Designing a minibinder against a fungal FHA domain protein

Our target is an FHA domain-containing protein from the fungal order Russulales, and the sequence may cover just one domain of it. The site is a patch of strands and neighbouring loops.

The target sequence: MMMGMVSVTTVNFVATKESAPFENKYMLLRNNAVLLGRQQATNSAAPVNGIFSLGSQKASDDVPVNVAHAEMYMDNGQVFIKDLGSRYGTWVDGVRIQRPTLLRDGSIVELGVPIQRSANTPATLEDEFLRPVSGVITIVK

The starting binder, 81 residues long: QEFNFSLGKDPKLVGSKKNRRLLRQDPELFLEMIEPLFDYYARKIGRMEAEGREEDEEYRLDRDFVFNLARLIRYVARRIQ

This is the structural model for those sequences.
Amino acid sequence: MMMGMVSVTTVNFVATKESAPFENKYMLLRNNAVLLGRQQATNSAAPVNGIFSLGSQKASDDVPVNVAHAEMYMDNGQVFIKDLGSRYGTWVDGVRIQRPTLLRDGSIVELGVPIQRSANTPATLEDEFLRPVSGVITIVK
Amino acid sequence: QEFNFSLGKDPKLVGSKKNRRLLRQDPELFLEMIEPLFDYYARKIGRMEAEGREEDEEYRLDRDFVFNLARLIRYVARRIQ
């Protein structure tokens, strides 16, 4: 194997200005995959790393991000993301992924797409949460 | 230097004599014990950032701790390989 292949990587996920609001994520990848998704309304525990707490909006099924949206993991020292059957897709650098996809330092990952408000959209759902979860990836090896 | 941090100056468990001995004897177990500490503070600083508290001394210290701990974790992991 190549020198420099590591068993541990940290991944930072910092919101773009086009994103729904979320707390920046500093994720450790070693042996286990990290689930990316939103917290279920029925789960009162503090969210695990990788779960986007949407505050008062976590009860809404009308947001673009699914509860179990995508999975980030490391394989042979490289960081991958795969979609878990999300309604609106997982997007890397503007391209909807169809299979496990390599992430690079500076990749833009979007969980979902912007949703247009309609008559079926709850009036209590704030417009900023109709945006995807969108962030810039930093990989620190 | 980025790997030169005091294990004895941080009361958050990383600098204890027990942890330094564990690192020498079983670095994989050391990492398993430290990872939850990393996760806790990583979430804490993200929350403080969302609250606009980046100018707080507590934030500065916790952020430094998180990034220094990440460097230690990566350093130890390379030695296991």

On the target, the strands contribute Thr10, Asn12, Tyr26, Met27, Leu28 and Val140, and the loops include Val6, Val8, Glu23, Asn24, Arg30 and Lys141. The binder faces them with its second and third helices. All structures here are computed, and each change in binding is a model's assessment of the interface, not a measurement. Every step mutates the best binder so far, which we call the parent.

We begin with p.Arg74Glu, which ranks worse. In helix 3, the arginine hydrogen-bonds to the target's Thr10 and lies against Val140 and Lys141. Glutamate trades these for contact with Val8, perhaps because its carboxylate cannot donate a hydrogen bond. We keep arginine.

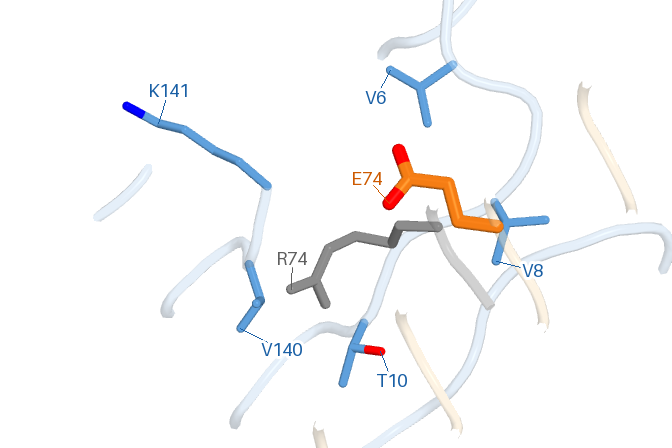
p.Arg74Glu near the target's Thr10, Val140 and Lys141, with the old side chain gray, the new one orange and target residues blue. These views use one predicted model apiece and draw its polar contacts as dashes; the text follows the consensus of the predictions, so the two can differ.

Next, p.Glu2Asp is predicted to be harmless. Neither acid in this loop holds on to the target, and although the binder's distant Gln81 gains a hydrogen bond to the target's Met5 backbone, the parent stays.

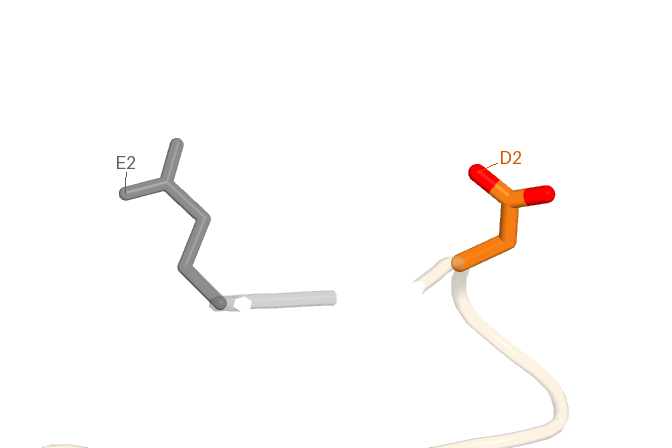
p.Glu2Asp with the old binder laid onto the new pose, and no target residue close enough to draw.

With p.Ile73Val, the ranking hardly moves. This helix 3 isoleucine touches the target's Val8 and Leu28, while the shorter valine reaches only Val8. Gains elsewhere, including the binder's Phe38 meeting the target's Thr10 and Met27, may offset the losses. Isoleucine remains.

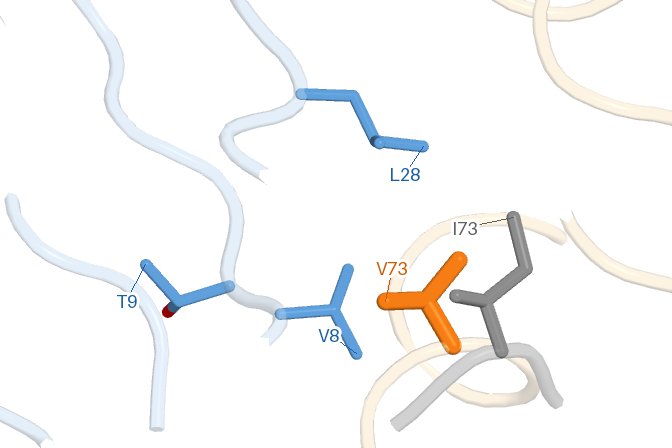
p.Ile73Val beside the target's Val8, Thr9 and Leu28.

The mutation p.Glu49Pro is predicted to weaken binding greatly. From helix 2, glutamate hydrogen-bonds to the target's Asn24 and Tyr26 and rests against the tyrosine. Proline cannot make those side-chain bonds and may distort the helix. The model cannot place this variant reliably, and we drop it.

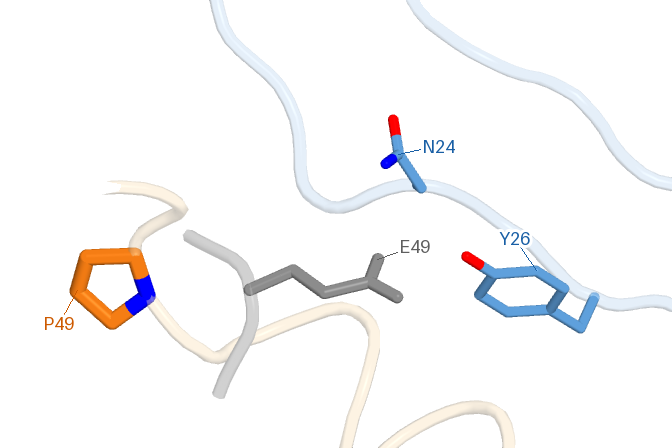
p.Glu49Pro laid onto the parent's pose, by the target's Asn24 and Tyr26.

The pair p.Leu22Tyr + p.Ala77Leu ranks far worse and is discarded. Leu22, in helix 1, has no lasting hold on the target, while Ala77, in helix 3, sits against the target's Val8. Both replacements add bulk, but with the binding geometry now uncertain, this step cannot tell us which is responsible.

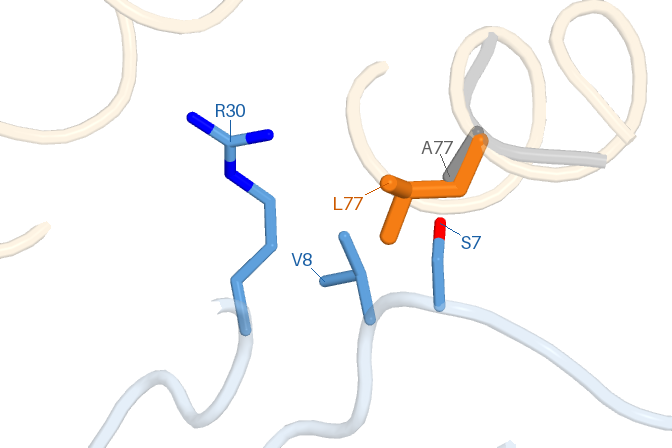
p.Ala77Leu laid onto the parent's pose, near the target's Ser7, Val8 and Arg30.

For p.Phe38Met, the prediction is very harmful. The helix 2 phenylalanine leans on the target's Leu28, and with methionine no dependable arrangement emerges. A flexible hydrophobic chain seems a poor substitute for the broad nonpolar ring, which we retain.

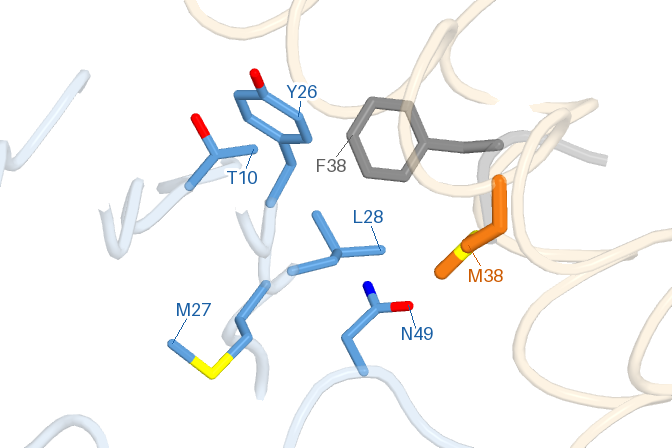
p.Phe38Met among the target's Thr10, Tyr26, Met27 and Leu28.

Then p.Glu28Val is predicted to strengthen binding. This helix 2 position gives up a salt bridge to the target's Arg30, and valine finds no stable partner. Elsewhere, the binder's Leu31 leaves Arg30, while its Phe38 and Ile80 pick up the target's Tyr26 and Val6, respectively. Any benefit therefore looks indirect. This variant becomes the parent.

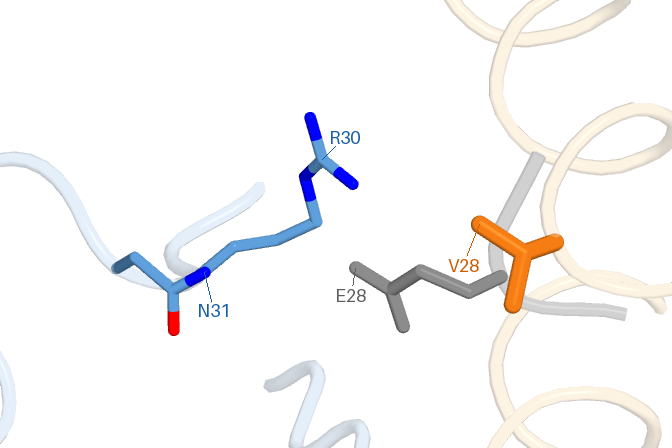
p.Glu28Val near the target's Arg30 and Asn31.

With p.Glu49Asp, predicted binding weakens sharply, and the model loses confidence in the complex. Aspartate keeps the charge but is one methylene shorter, probably too short to preserve glutamate's hydrogen bonds to the target's Asn24 and Tyr26. Glutamate stays.

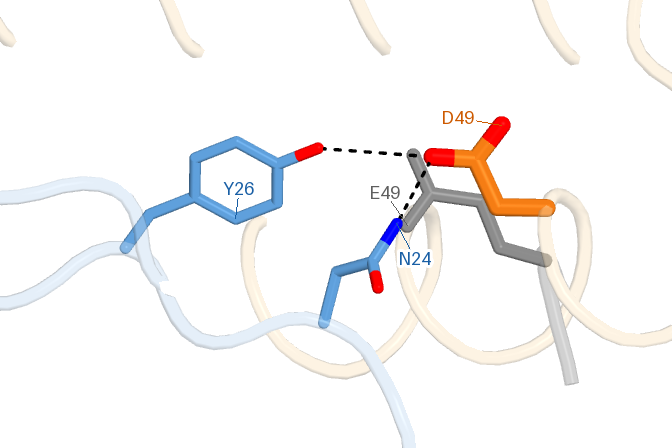
p.Glu49Asp beside the target's Asn24 and Tyr26.

Our next mutation, p.Phe67Tyr, ranks worse. The helix 3 phenylalanine lies against the target's Tyr26, whereas tyrosine hydrogen-bonds to Asn12 instead. The new bond apparently does not repay the lost ring contact, so we leave it behind.

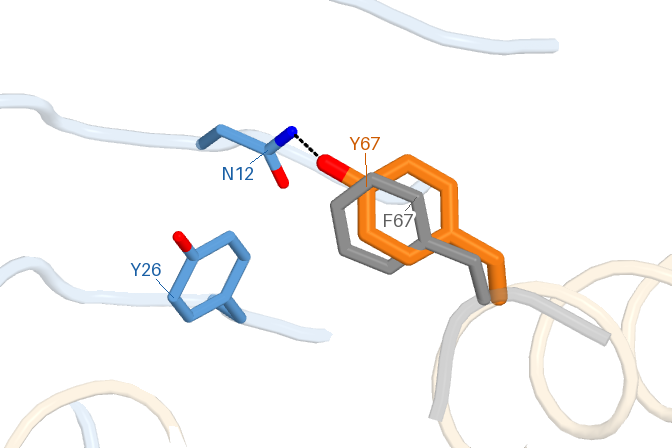
p.Phe67Tyr with the target's Asn12 and Tyr26.

Also in helix 3, p.Ala70Gln is predicted to be helpful. Alanine only grazes the target's Thr10. Glutamine hydrogen-bonds to Thr10 and Asn12 and fits against Thr10 and Val140. Its amide can both donate and accept, which plausibly suits these polar strand residues. The binder's Phe38 and Ile73 also gain contact with Thr10, although its Arg74 lets go of Thr10 and Val140. We carry glutamine forward.

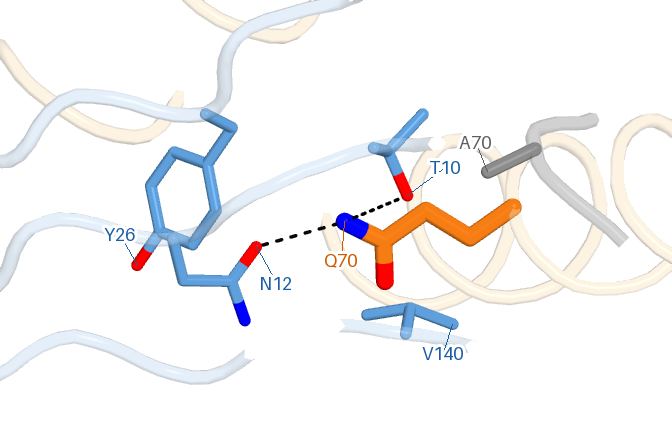
p.Ala70Gln with the target's Thr10, Asn12, Tyr26 and Val140.

Together, p.Ala42Gly + p.Arg79Lys rank better. In helix 2, Ala42 rests on the target's Tyr26, which glycine merely brushes. In helix 3, neither basic residue at position 79 engages the target consistently. The contacts do not explain the gain, and we cannot credit either mutation alone. Both enter the parent.

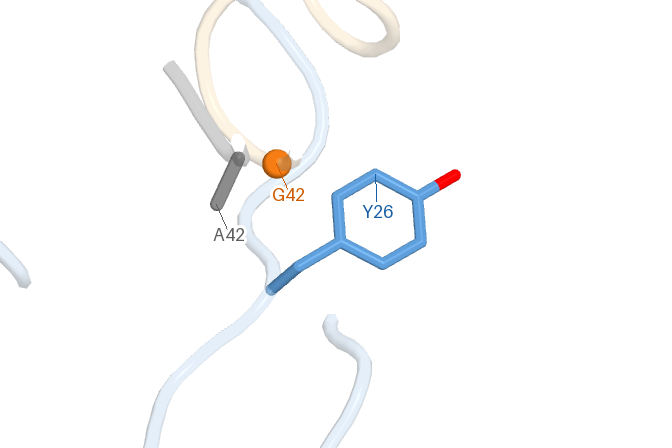
p.Ala42Gly next to the target's Tyr26.

The step p.Phe38His is predicted to be very harmful. Phenylalanine now spans the target's Thr10, Tyr26, Met27 and Leu28, while histidine keeps only Tyr26 and Met27. The binder's Gln70 also loses its bond to Thr10. The smaller, more polar ring seems to cover this surface poorly, and we reject it.

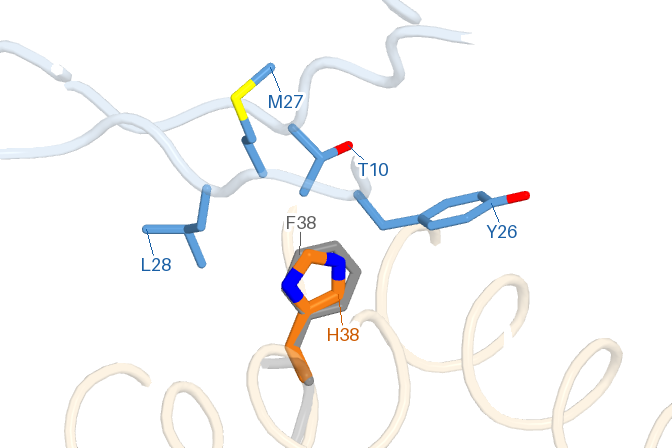
p.Phe38His among the target's Thr10, Tyr26, Met27 and Leu28.

On its own, p.Ala77Leu ranks worse. Leucine turns alanine's now marginal touch on the target's Val8 into a firm one, but the binder's Ile73 loses Val8 and Thr10. The extra bulk may displace a useful neighbour, so alanine stays.

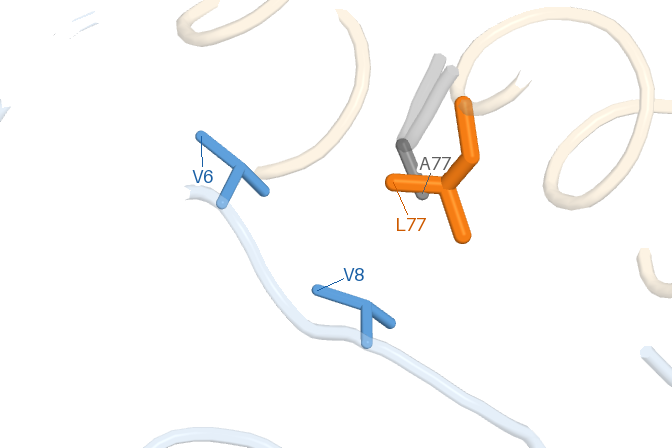
p.Ala77Leu by the target's Val6 and Val8.

The reversion p.Val28Glu is predicted to be harmless. Valine skims the target's Val6, and glutamate skims Arg30 without restoring the salt bridge. The binder's Asp39 gains a hydrogen bond to the target's Asn49, while its Ile80 leaves Val6. We keep valine, though its earlier advantage seems to depend on context.

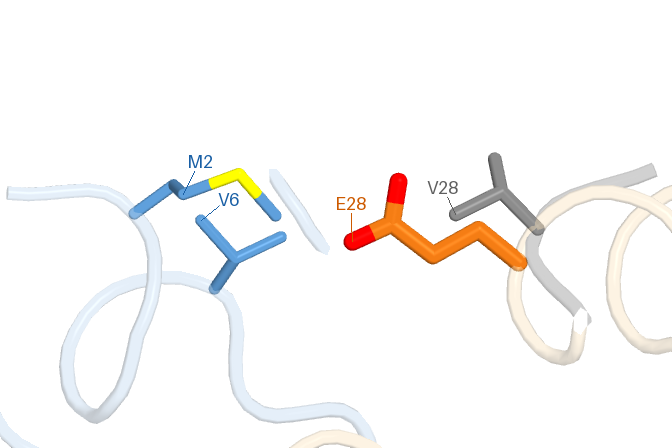
p.Val28Glu near the target's Met2 and Val6.

At the binder's tail, p.Gln81Leu ranks level with the parent. Leucine settles against the target's Val6, which glutamine hardly reaches, but the binder's Ile80 loses that same partner. This looks like an even exchange, and we do not adopt it.

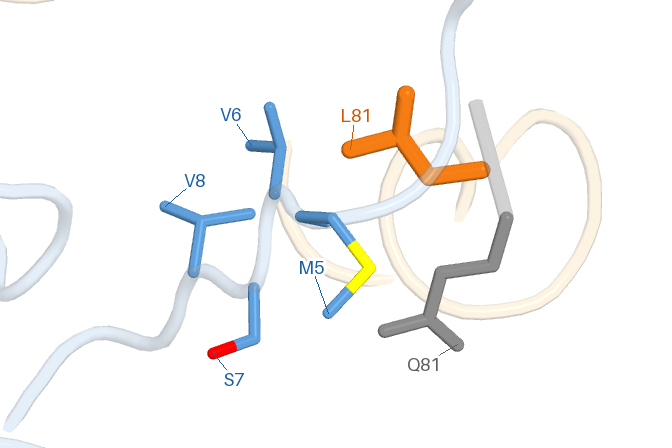
p.Gln81Leu alongside the target's Met5, Val6, Ser7 and Val8.

Predicted binding is about unchanged by p.Arg74Gln. Like arginine in this parent, glutamine lies along the target's Lys141 and hydrogen-bonds to its backbone. A hydrogen-bond donor may thus matter more here than positive charge. The parent keeps arginine.

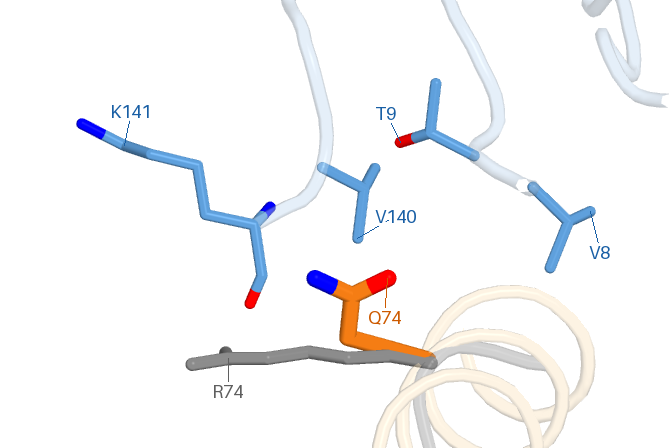
p.Arg74Gln near the target's Val8, Thr9, Val140 and Lys141.

With p.Gln70Gly, the design ranks far worse. Glycine loses glutamine's hold on the target's Thr10, Asn12 and Val140, and may also loosen the helix. The binder's Arg74 recovers its bond to Thr10, apparently without compensating. Glutamine remains.

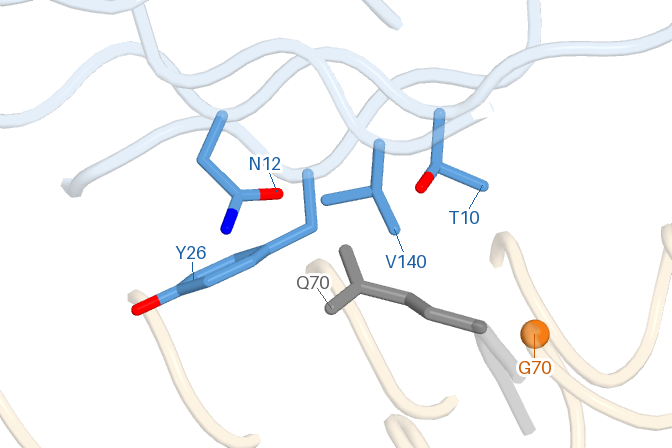
p.Gln70Gly with the target's Thr10, Asn12, Tyr26 and Val140.

The mutation p.Leu13Glu is predicted to be harmless. Neither side chain in this loop maintains contact with the target, which probably explains the tolerance, and the parent stands.

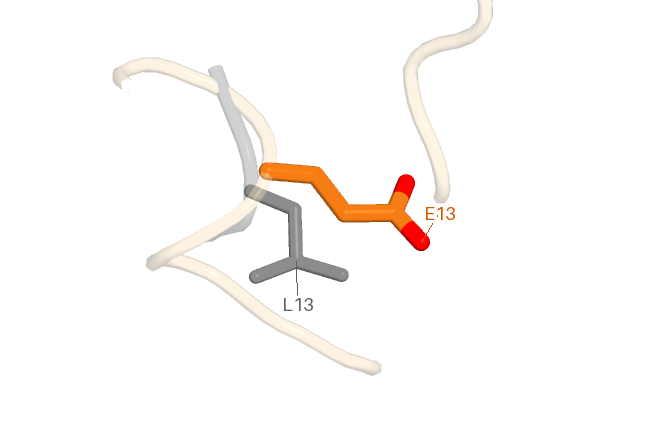
p.Leu13Glu, with no target residue close enough to draw.

The best design overall carries p.Glu28Val + p.Ala42Gly + p.Ala70Gln + p.Arg79Lys. It ranks far better than the start, and its interface is predicted with confidence.

Its sequence: QEFNFSLGKDPKLVGSKKNRRLLRQDPVLFLEMIEPLFDYYGRKIGRMEAEGREEDEEYRLDRDFVFNLQRLIRYVARKIQ

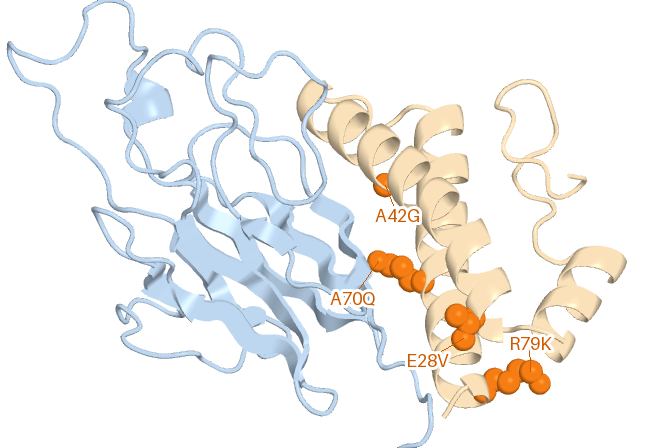
The final complex, with the target pale blue, the binder pale orange and side chains that differ from the start as orange spheres.

So what does this target want? The predictions favor phenylalanine at binder position 38, covering the target's Thr10, Tyr26, Met27 and Leu28. They favor full-length glutamate at binder position 49, reaching the target's Asn24 and Tyr26, and glutamine at 70, bridging Thr10 and Asn12. Binder position 74 appears to want a donor, arginine or glutamine, for the target's Lys141 backbone, while 73 accepts isoleucine or valine against Val8. Around these, the binder's Glu35 and Arg47 form salt bridges with the target's Arg30 and Glu23, respectively, though neither is varied here.

The predictions argue against methionine or histidine at binder position 38, proline or aspartate at 49, tyrosine at 67, glycine at 70, glutamate at 74 and leucine at 77. Above all, they favor judging a new contact together with whatever it displaces.